# Editing a nanobody against a DUF190 domain-containing protein

The target was a DUF190 domain-containing protein from Bacillota.

Target sequence: MTESKIYIGLNDLTTNTQLFESEKYIKVLRNVCYAYKVPFSFNVQEGGYIYENGEYARENSLVLTLIDVEKSVVNDIAKDLCAFFHQESVLVTESRIQARFIRETLDFNDNAVQANG

Starting nanobody, numbered sequentially along the chain: QVQLQESGGGLVQPGGSLRLSCAASGFTVSDYAISWVRQAPEKGLEWVSTILGRKGVTYYKDSVKGRFTVSRDNAKNTLYLQMNSLKPEDAAQYYCARTKYAFPDYVLSLIDLRGQGTQVTVSS

Co-folded model of the target and the binder:
Amino acid sequence: MTESKIYIGLNDLTTNTQLFESEKYIKVLRNVCYAYKVPFSFNVQEGGYIYENGEYARENSLVLTLIDVEKSVVNDIAKDLCAFFHQESVLVTESRIQARFIRETLDFNDNAVQANG
Amino acid sequence: QVQLQESGGGLVQPGGSLRLSCAASGFTVSDYAISWVRQAPEKGLEWVSTILGRKGVTYYKDSVKGRFTVSRDNAKNTLYLQMNSLKPEDAAQYYCARTKYAFPDYVLSLIDLRGQGTQVTVSS
């Protein structure tokens, strides 16, 4: 089973600033995932990086996590998000994982409903 | 030459339907966000709907949701706006417009190409 992550910066390619509130980008990300009909999760994070002159830059980014989604579909989603967010590129990572769903099975001893019918 | 050309407008009674078309040339519609916008007399330009991306993600203004459907035929490089249950408030000049971003709240400030428009009139 694979885990794919797509890292998308929110600073516009041409202005190097974030043009809109992060909520607007989140809305687009959700709707892209809905259109592809994939299960997904995401988080917002802030990144810092250093220019060659020693100055720090800050940028909000979104990290989209896709579990057990075909590589071709992950790549198509990444390309759409790259274009929609006006990014030069987006980073895609892929990991092999072992995953299992864990349930709590509640054993309700409620026999009032189980009358012999 | 890079163009958008709208068609399909006309006169319709309240509750009626129209289908608008937007033919694109000189660029591929699936590479962009394409929006329908409209302008009524004495009113500013108003965003109506957007379609974008490889899967054709759609957005609608709340007042048209459920009545209007935007769609795209990539082989014909053409968009459509199916307008059902038309109301007098829907009467306007309708334009298709190209943007690079899919932010419905900001489409009007991001338009880089627009057609001549097609008139929709709703009257009894």

All structures and binding outcomes described here were predicted by computer, and none was measured.

## 1. Isoleucine at positions 52 and 105

With isoleucine in place of both Leu52 and Asp105 of the binder, predicted binding came out weaker than for the starting design, which remained the baseline, the best design so far. Leu52, in CDR2, had rested against the target's Phe84, and Asp105, in CDR3, had formed a salt bridge with the target's Lys24. The variant could not be placed reliably on the target. Isoleucine carries no charge and branches closer to the backbone than leucine, so either a lost salt bridge or a poorer fit could have been responsible.

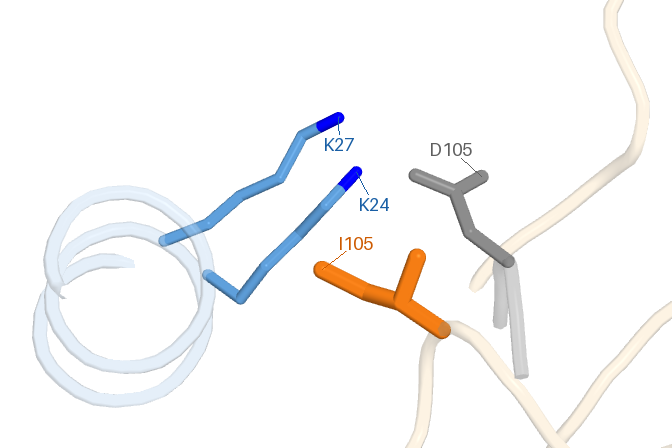
Isoleucine in place of Asp105, laid onto the earlier pose near target Lys24 and Lys27, with the old side chain gray, the new one orange and target residues blue. Throughout, dashed lines are the polar contacts of just the one model drawn; some don't hold up in repeat predictions, and the text doesn't count them.

## 2. Leucine at 53, lysine at 106

Once leucine stood in place of Gly53 and lysine in place of Tyr106, the binder was predicted to hold the target more loosely. Gly53 had only grazed the target's Asp80 and Phe84, while Tyr106 had lain against its Phe20 and Lys24. No trustworthy pose emerged. Leucine may have crowded CDR2, and the new lysine may have been repelled by Lys24. Neither edit was kept.

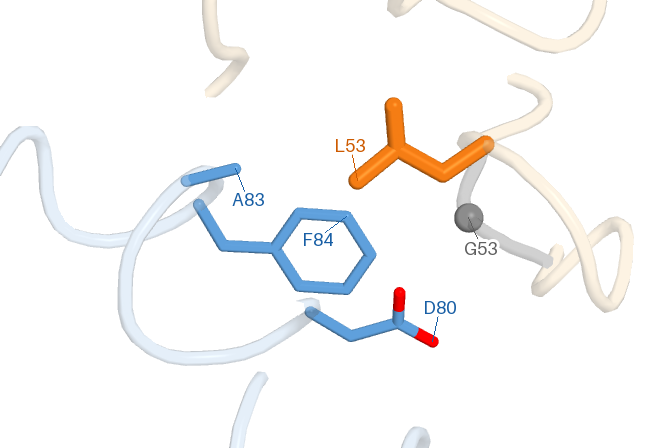
Leucine in place of Gly53, with target Asp80, Ala83 and Phe84.

## 3. Tryptophan at 57, phenylalanine at 101

Versus the baseline, a variant with tryptophan in place of Val57 and phenylalanine in place of Tyr101 was predicted to bind worse. Val57 had contacted Asn31 and Val32 on a target helix. Tyr101 had packed against the target's Leu19 and His86, hydrogen bonding to the histidine. The new arrangement was uncertain, but tryptophan is much bulkier than valine, and phenylalanine lacks tyrosine's hydroxyl. Either might have mattered, and the baseline stayed.

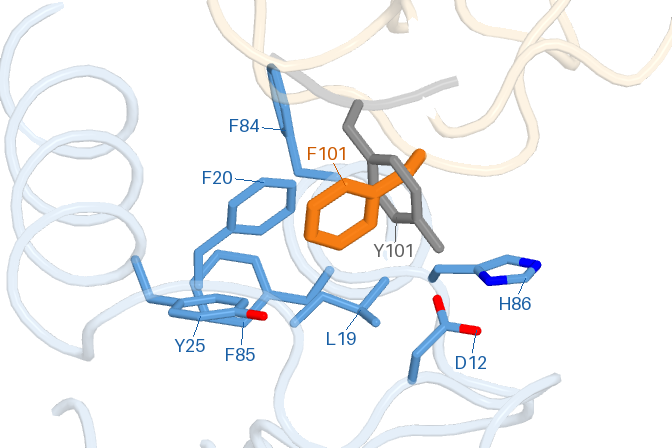
Phenylalanine in place of Tyr101, among target residues including Leu19, Phe20 and His86.

## 4. Phenylalanine at 53, glutamate at 106

With phenylalanine in place of Gly53 and glutamate in place of Tyr106, computed binding came out weaker than for the baseline. The edits put a ring where glycine had brushed the target's Asp80 and Phe84, and removed one from beside its Phe20 and Lys24. Without a dependable pose, the new contacts were unknown. As in step 2, a large residue at 53 accompanied the loss, perhaps because the loop needed glycine's small size or flexibility. The pair was dropped.

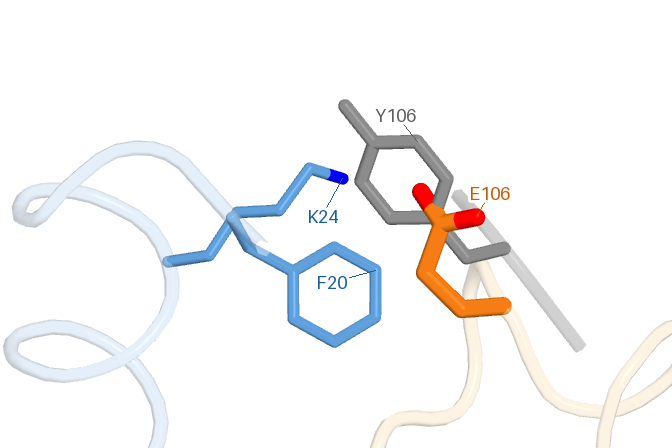
Glutamate in place of Tyr106, with target Phe20 and Lys24.

## 5. Glutamate at 106, alanine at 110

Once it had glutamate in place of Tyr106 and alanine in place of Leu110, the binder was predicted to hold the target more tightly, and this variant became the baseline. Glu106 preserved the packing against the target's Phe20 and Lys24 and added a salt bridge to that lysine. Glutamate suits such a spot because its methylene groups can pack while its carboxylate pairs with a positive charge. Ala110 gave up leucine's contact with Phe20.

Elsewhere in CDR3, Ala102 gained a backbone-to-backbone hydrogen bond with the target's Phe84, and Phe103 reached the target's Phe85, suggesting that the loop had settled differently. Since Glu106 also appeared in step 4, Phe53 became the likelier cause of that loss, although position 110 differed too.

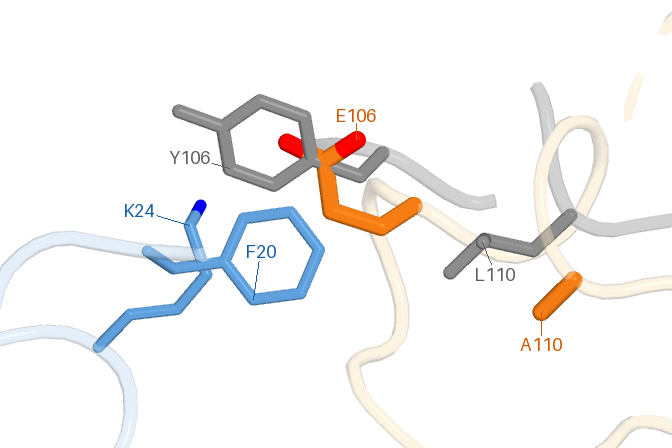
Glutamate in place of Tyr106 and alanine in place of Leu110, with target Phe20 and Lys24.

## 6. Tyrosine at 106

Versus the new baseline, tyrosine in place of Glu106 gave worse predicted binding. The restored ring lay against the target's Leu19 and Phe20, and this position's salt bridge to Lys24 was gone. Hydrogen bonds also disappeared between binder Tyr59 and target Asn31, and between the backbones of binder Ala102 and target Phe84. This single edit isolated position 106: with Ala110 present, glutamate was favored over tyrosine, plausibly because the charge pair helped seat the loop. Glu106 stayed.

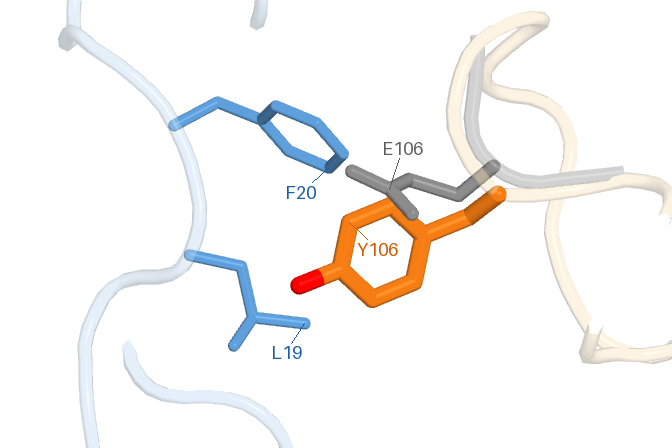
Tyrosine in place of Glu106 near target Leu19 and Phe20, with the old binder laid onto the new pose.

## 7. Isoleucine at 52, phenylalanine at 106

With isoleucine in place of Leu52 and phenylalanine in place of Glu106, modelled binding came out weaker than for the baseline, and both edits were discarded. No convincing complex was obtained. Phenylalanine could not have kept the salt bridge to the target's Lys24, so the result agreed with step 6. Isoleucine may also have disturbed the contact that Leu52 had made with the target's Phe84.

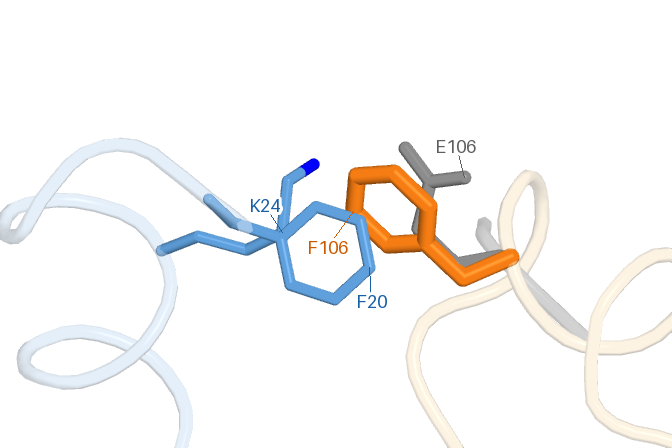
Phenylalanine in place of Glu106, laid onto the earlier pose beside target Phe20 and Lys24.

## 8. Tyrosine at 31, histidine at 54

Once tyrosine stood in place of Asp31 and histidine in place of Arg54, the binder was expected to hold the target more loosely. Position 31, in CDR1, only skimmed the target's Ala83 before and after. Arg54, in CDR2, had lain along the target's Asp76, Lys79 and Asp80, making a salt bridge and a backbone hydrogen bond to Asp80. His54 still touched Lys79 and hydrogen bonded to Asp80, but lost the salt bridge and the packing against both aspartates. A shorter, mostly neutral side chain probably suited this acidic patch less well, though the edit was not tried alone. The baseline was unchanged.

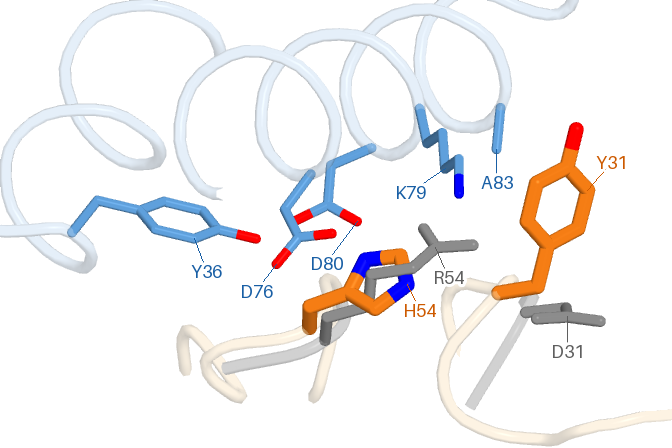
Histidine in place of Arg54 and tyrosine in place of Asp31, with target residues including Asp76, Lys79, Asp80 and Ala83.

## 9. Methionine at 103, glycine at 106

Versus the baseline, methionine in place of Phe103 together with glycine in place of Glu106 was computed to bind worse, and neither was retained. Methionine reached the same target residues as the ring had: Phe20, Lys24, Tyr25, Val28 and Phe85. Gly106 lost the salt bridge and scarcely met Phe20. The binder's Asp105 gained packing against target Lys24, while its Lys100 lost contact with target His86. The missing glutamate offered the simplest explanation, but methionine may also have filled the aromatic pocket less snugly.

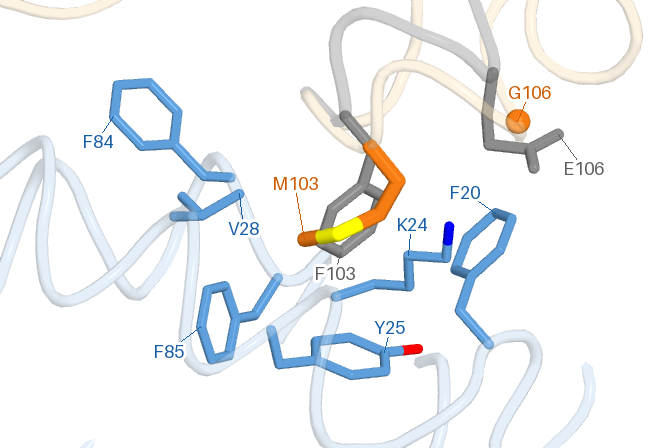
Methionine in place of Phe103 and glycine in place of Glu106, with target Phe20, Lys24, Tyr25, Val28, Phe84 and Phe85.

## 10. Histidine at 32

With histidine in place of Tyr32, predicted binding came out about equal to the baseline. Neither side chain at this CDR1 position made a lasting contact with the target, which was consistent with one ring substituting for another to little effect. The baseline kept Tyr32.

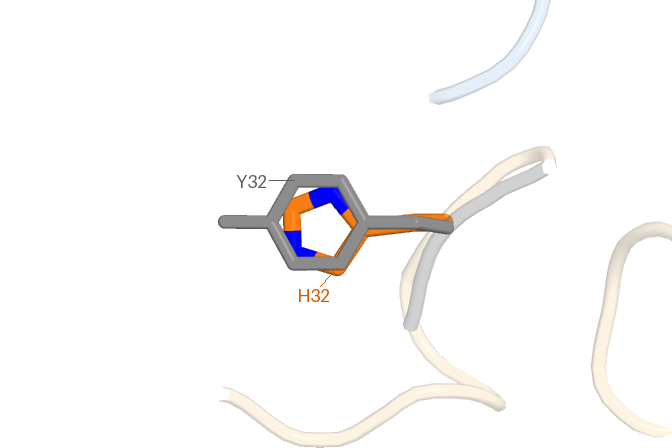
Histidine in place of Tyr32, with no target residue near enough to be drawn.

## 11. Histidine at 52, isoleucine at 101

Once it carried histidine in place of Leu52 and isoleucine in place of Tyr101, the binder was predicted to grip the target more loosely. Leu52 had met the target's Phe84, and Tyr101 had covered its Leu19, Phe20 and His86. The variant's position on the target was unresolved. A more polar residue beside Phe84, or the loss of a broad ring at 101, could each have weakened hydrophobic packing. Both edits were set aside.

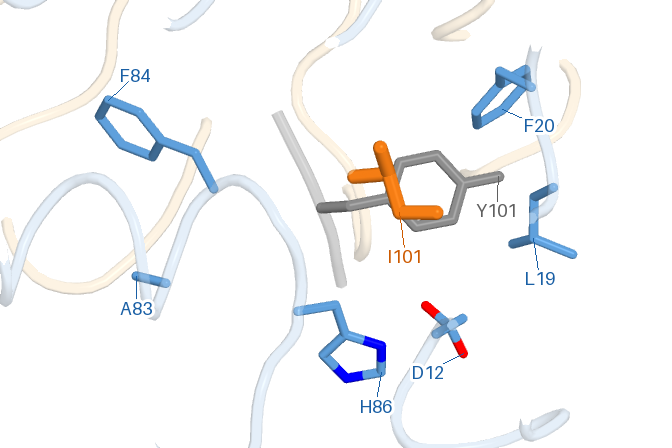
Isoleucine in place of Tyr101, among target residues including Leu19, Phe20 and His86.

## 12. Isoleucine at 57 and 58

Versus the baseline, isoleucine in place of both Val57 and Thr58 gave better predicted binding, and the pair was carried forward. In the outgoing baseline, Val57 had made only glancing contact with the target's Ala35. Ile57, larger by one carbon, packed against both Val32 and Ala35 on that helix. Position 58 had no persistent target contact either way. Better filling of a small hydrophobic patch was the natural inference, though an indirect contribution from Ile58 could not be excluded.

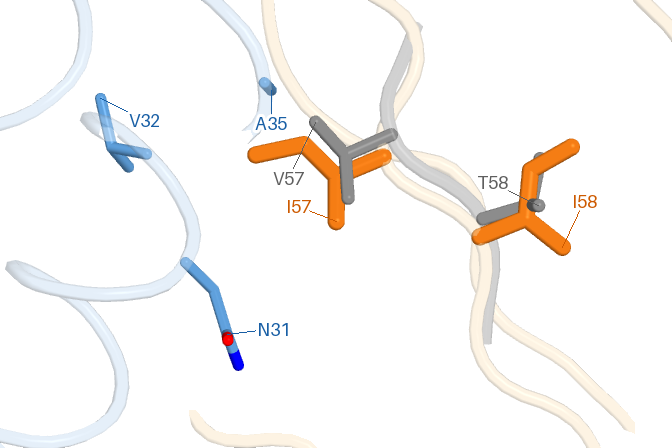
Isoleucine in place of Val57 and Thr58, with target Asn31, Val32 and Ala35.

## 13. Histidine at 32, threonine at 33

With histidine in place of Tyr32 and threonine in place of Ala33, modelled binding came out far weaker than for the baseline, which stood. Position 32 still did not engage the target, and Thr33 just brushed its Phe84, where alanine had made no steady contact. These contacts did not explain so large a loss. Because His32 alone had been neutral on an earlier baseline, suspicion fell on threonine or on the combination, perhaps through crowding of the neighboring loops.

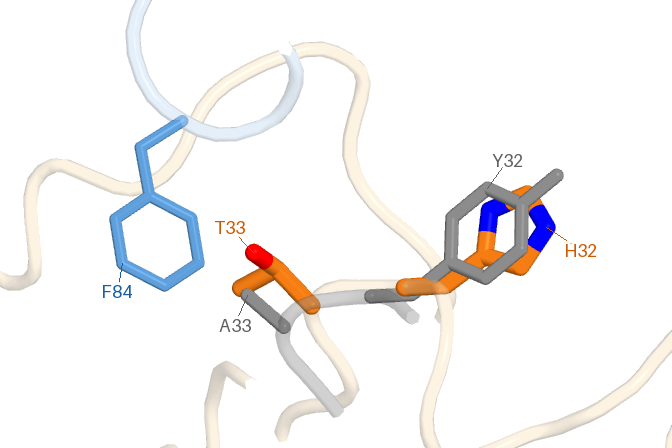
Threonine in place of Ala33 and histidine in place of Tyr32, with target Phe84.

## 14. Leucine at 99

Once leucine stood in place of Thr99, the binder was predicted to hold the target more tightly, and the edit joined the baseline. Neither residue, near the start of CDR3, touched the target consistently. The gain belonged to this single edit, but the contacts gave no reason for it. Leucine may have supported the loop's shape by packing within the nanobody.

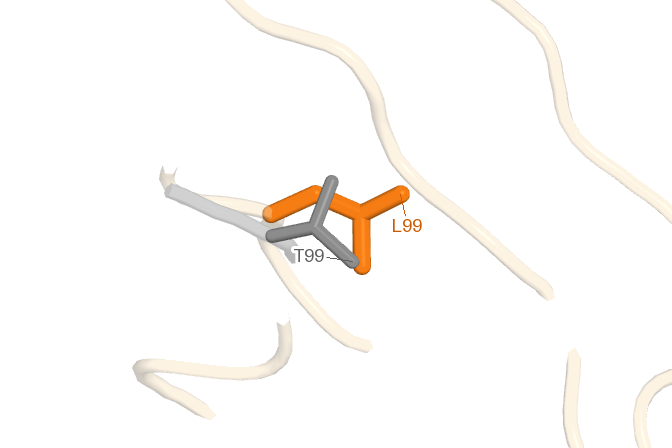
Leucine in place of Thr99, with no target residue close enough to appear.

## 15. Valine at 101, isoleucine at 106

Versus the baseline, a variant with valine in place of Tyr101 and isoleucine in place of Glu106 was predicted to bind far worse, and it was not kept. Tyr101 had rested on the target's Leu19 and Phe20, while Glu106 had contacted Phe20 and paired with Lys24. No reliable pose was found. Removing both the ring and the charge plausibly weakened adjacent CDR3 anchors at once, although their shares could not be separated.

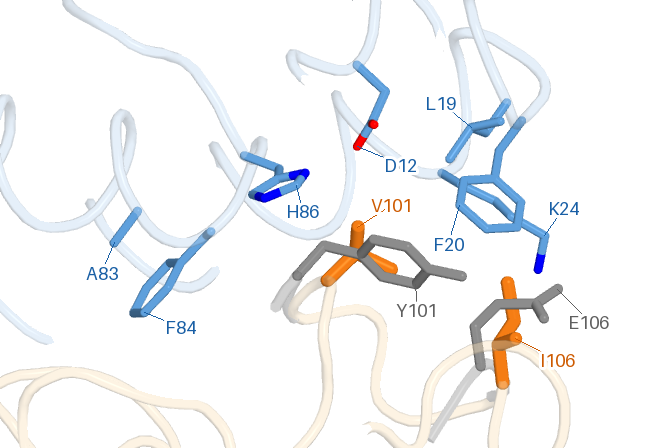
Valine in place of Tyr101 and isoleucine in place of Glu106, with target residues including Leu19, Phe20, Lys24 and His86.

## The resulting design and what the predictions favored

The best design was the baseline set in step 14, carrying Ile57, Ile58, Leu99, Glu106 and Ala110. It was predicted to bind far better than the start, with moderate confidence in the modelled interface.

Final sequence: QVQLQESGGGLVQPGGSLRLSCAASGFTVSDYAISWVRQAPEKGLEWVSTILGRKGIIYYKDSVKGRFTVSRDNAKNTLYLQMNSLKPEDAAQYYCARLKYAFPDEVLSAIDLRGQGTQVTVSS

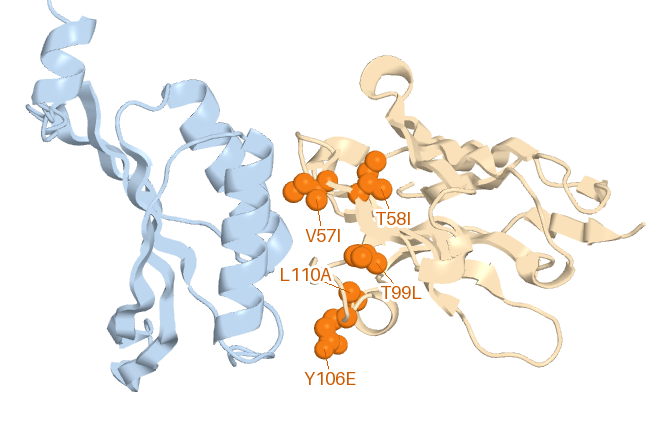
The whole final complex, with the target pale blue, the binder pale orange and the side chains that differ from the start as orange spheres.

In CDR3, the predictions favored aromatic packing combined with negative charge. The binder's Tyr101 covered target Leu19 and Phe20, and its Phe103 sat among target Phe20, Lys24, Tyr25 and Val28. Asp105 and Glu106 both formed salt bridges with the target's Lys24, and the glutamate had the most direct support. The binder's Lys100 met target His86, and the backbone of Ala102 hydrogen bonded to that of target Phe84.

In CDR2, they favored leucine at 52 against the target's Phe84, a long positive side chain at 54 for its Asp80, and a medium-sized hydrophobic residue at 57 for its Val32 and Ala35. Lys55 and Tyr59, never edited, added packing against target Ala35 and Tyr36 and a hydrogen bond to target Asn31, respectively. Away from direct contact, leucine was preferred to threonine at 99.

The predictions argued against replacing Glu106. On the less certain evidence of paired edits, they also disfavored bulk at 53, threonine at 33, tryptophan at 57, and giving up Leu52, Arg54, Tyr101, Phe103 or Asp105.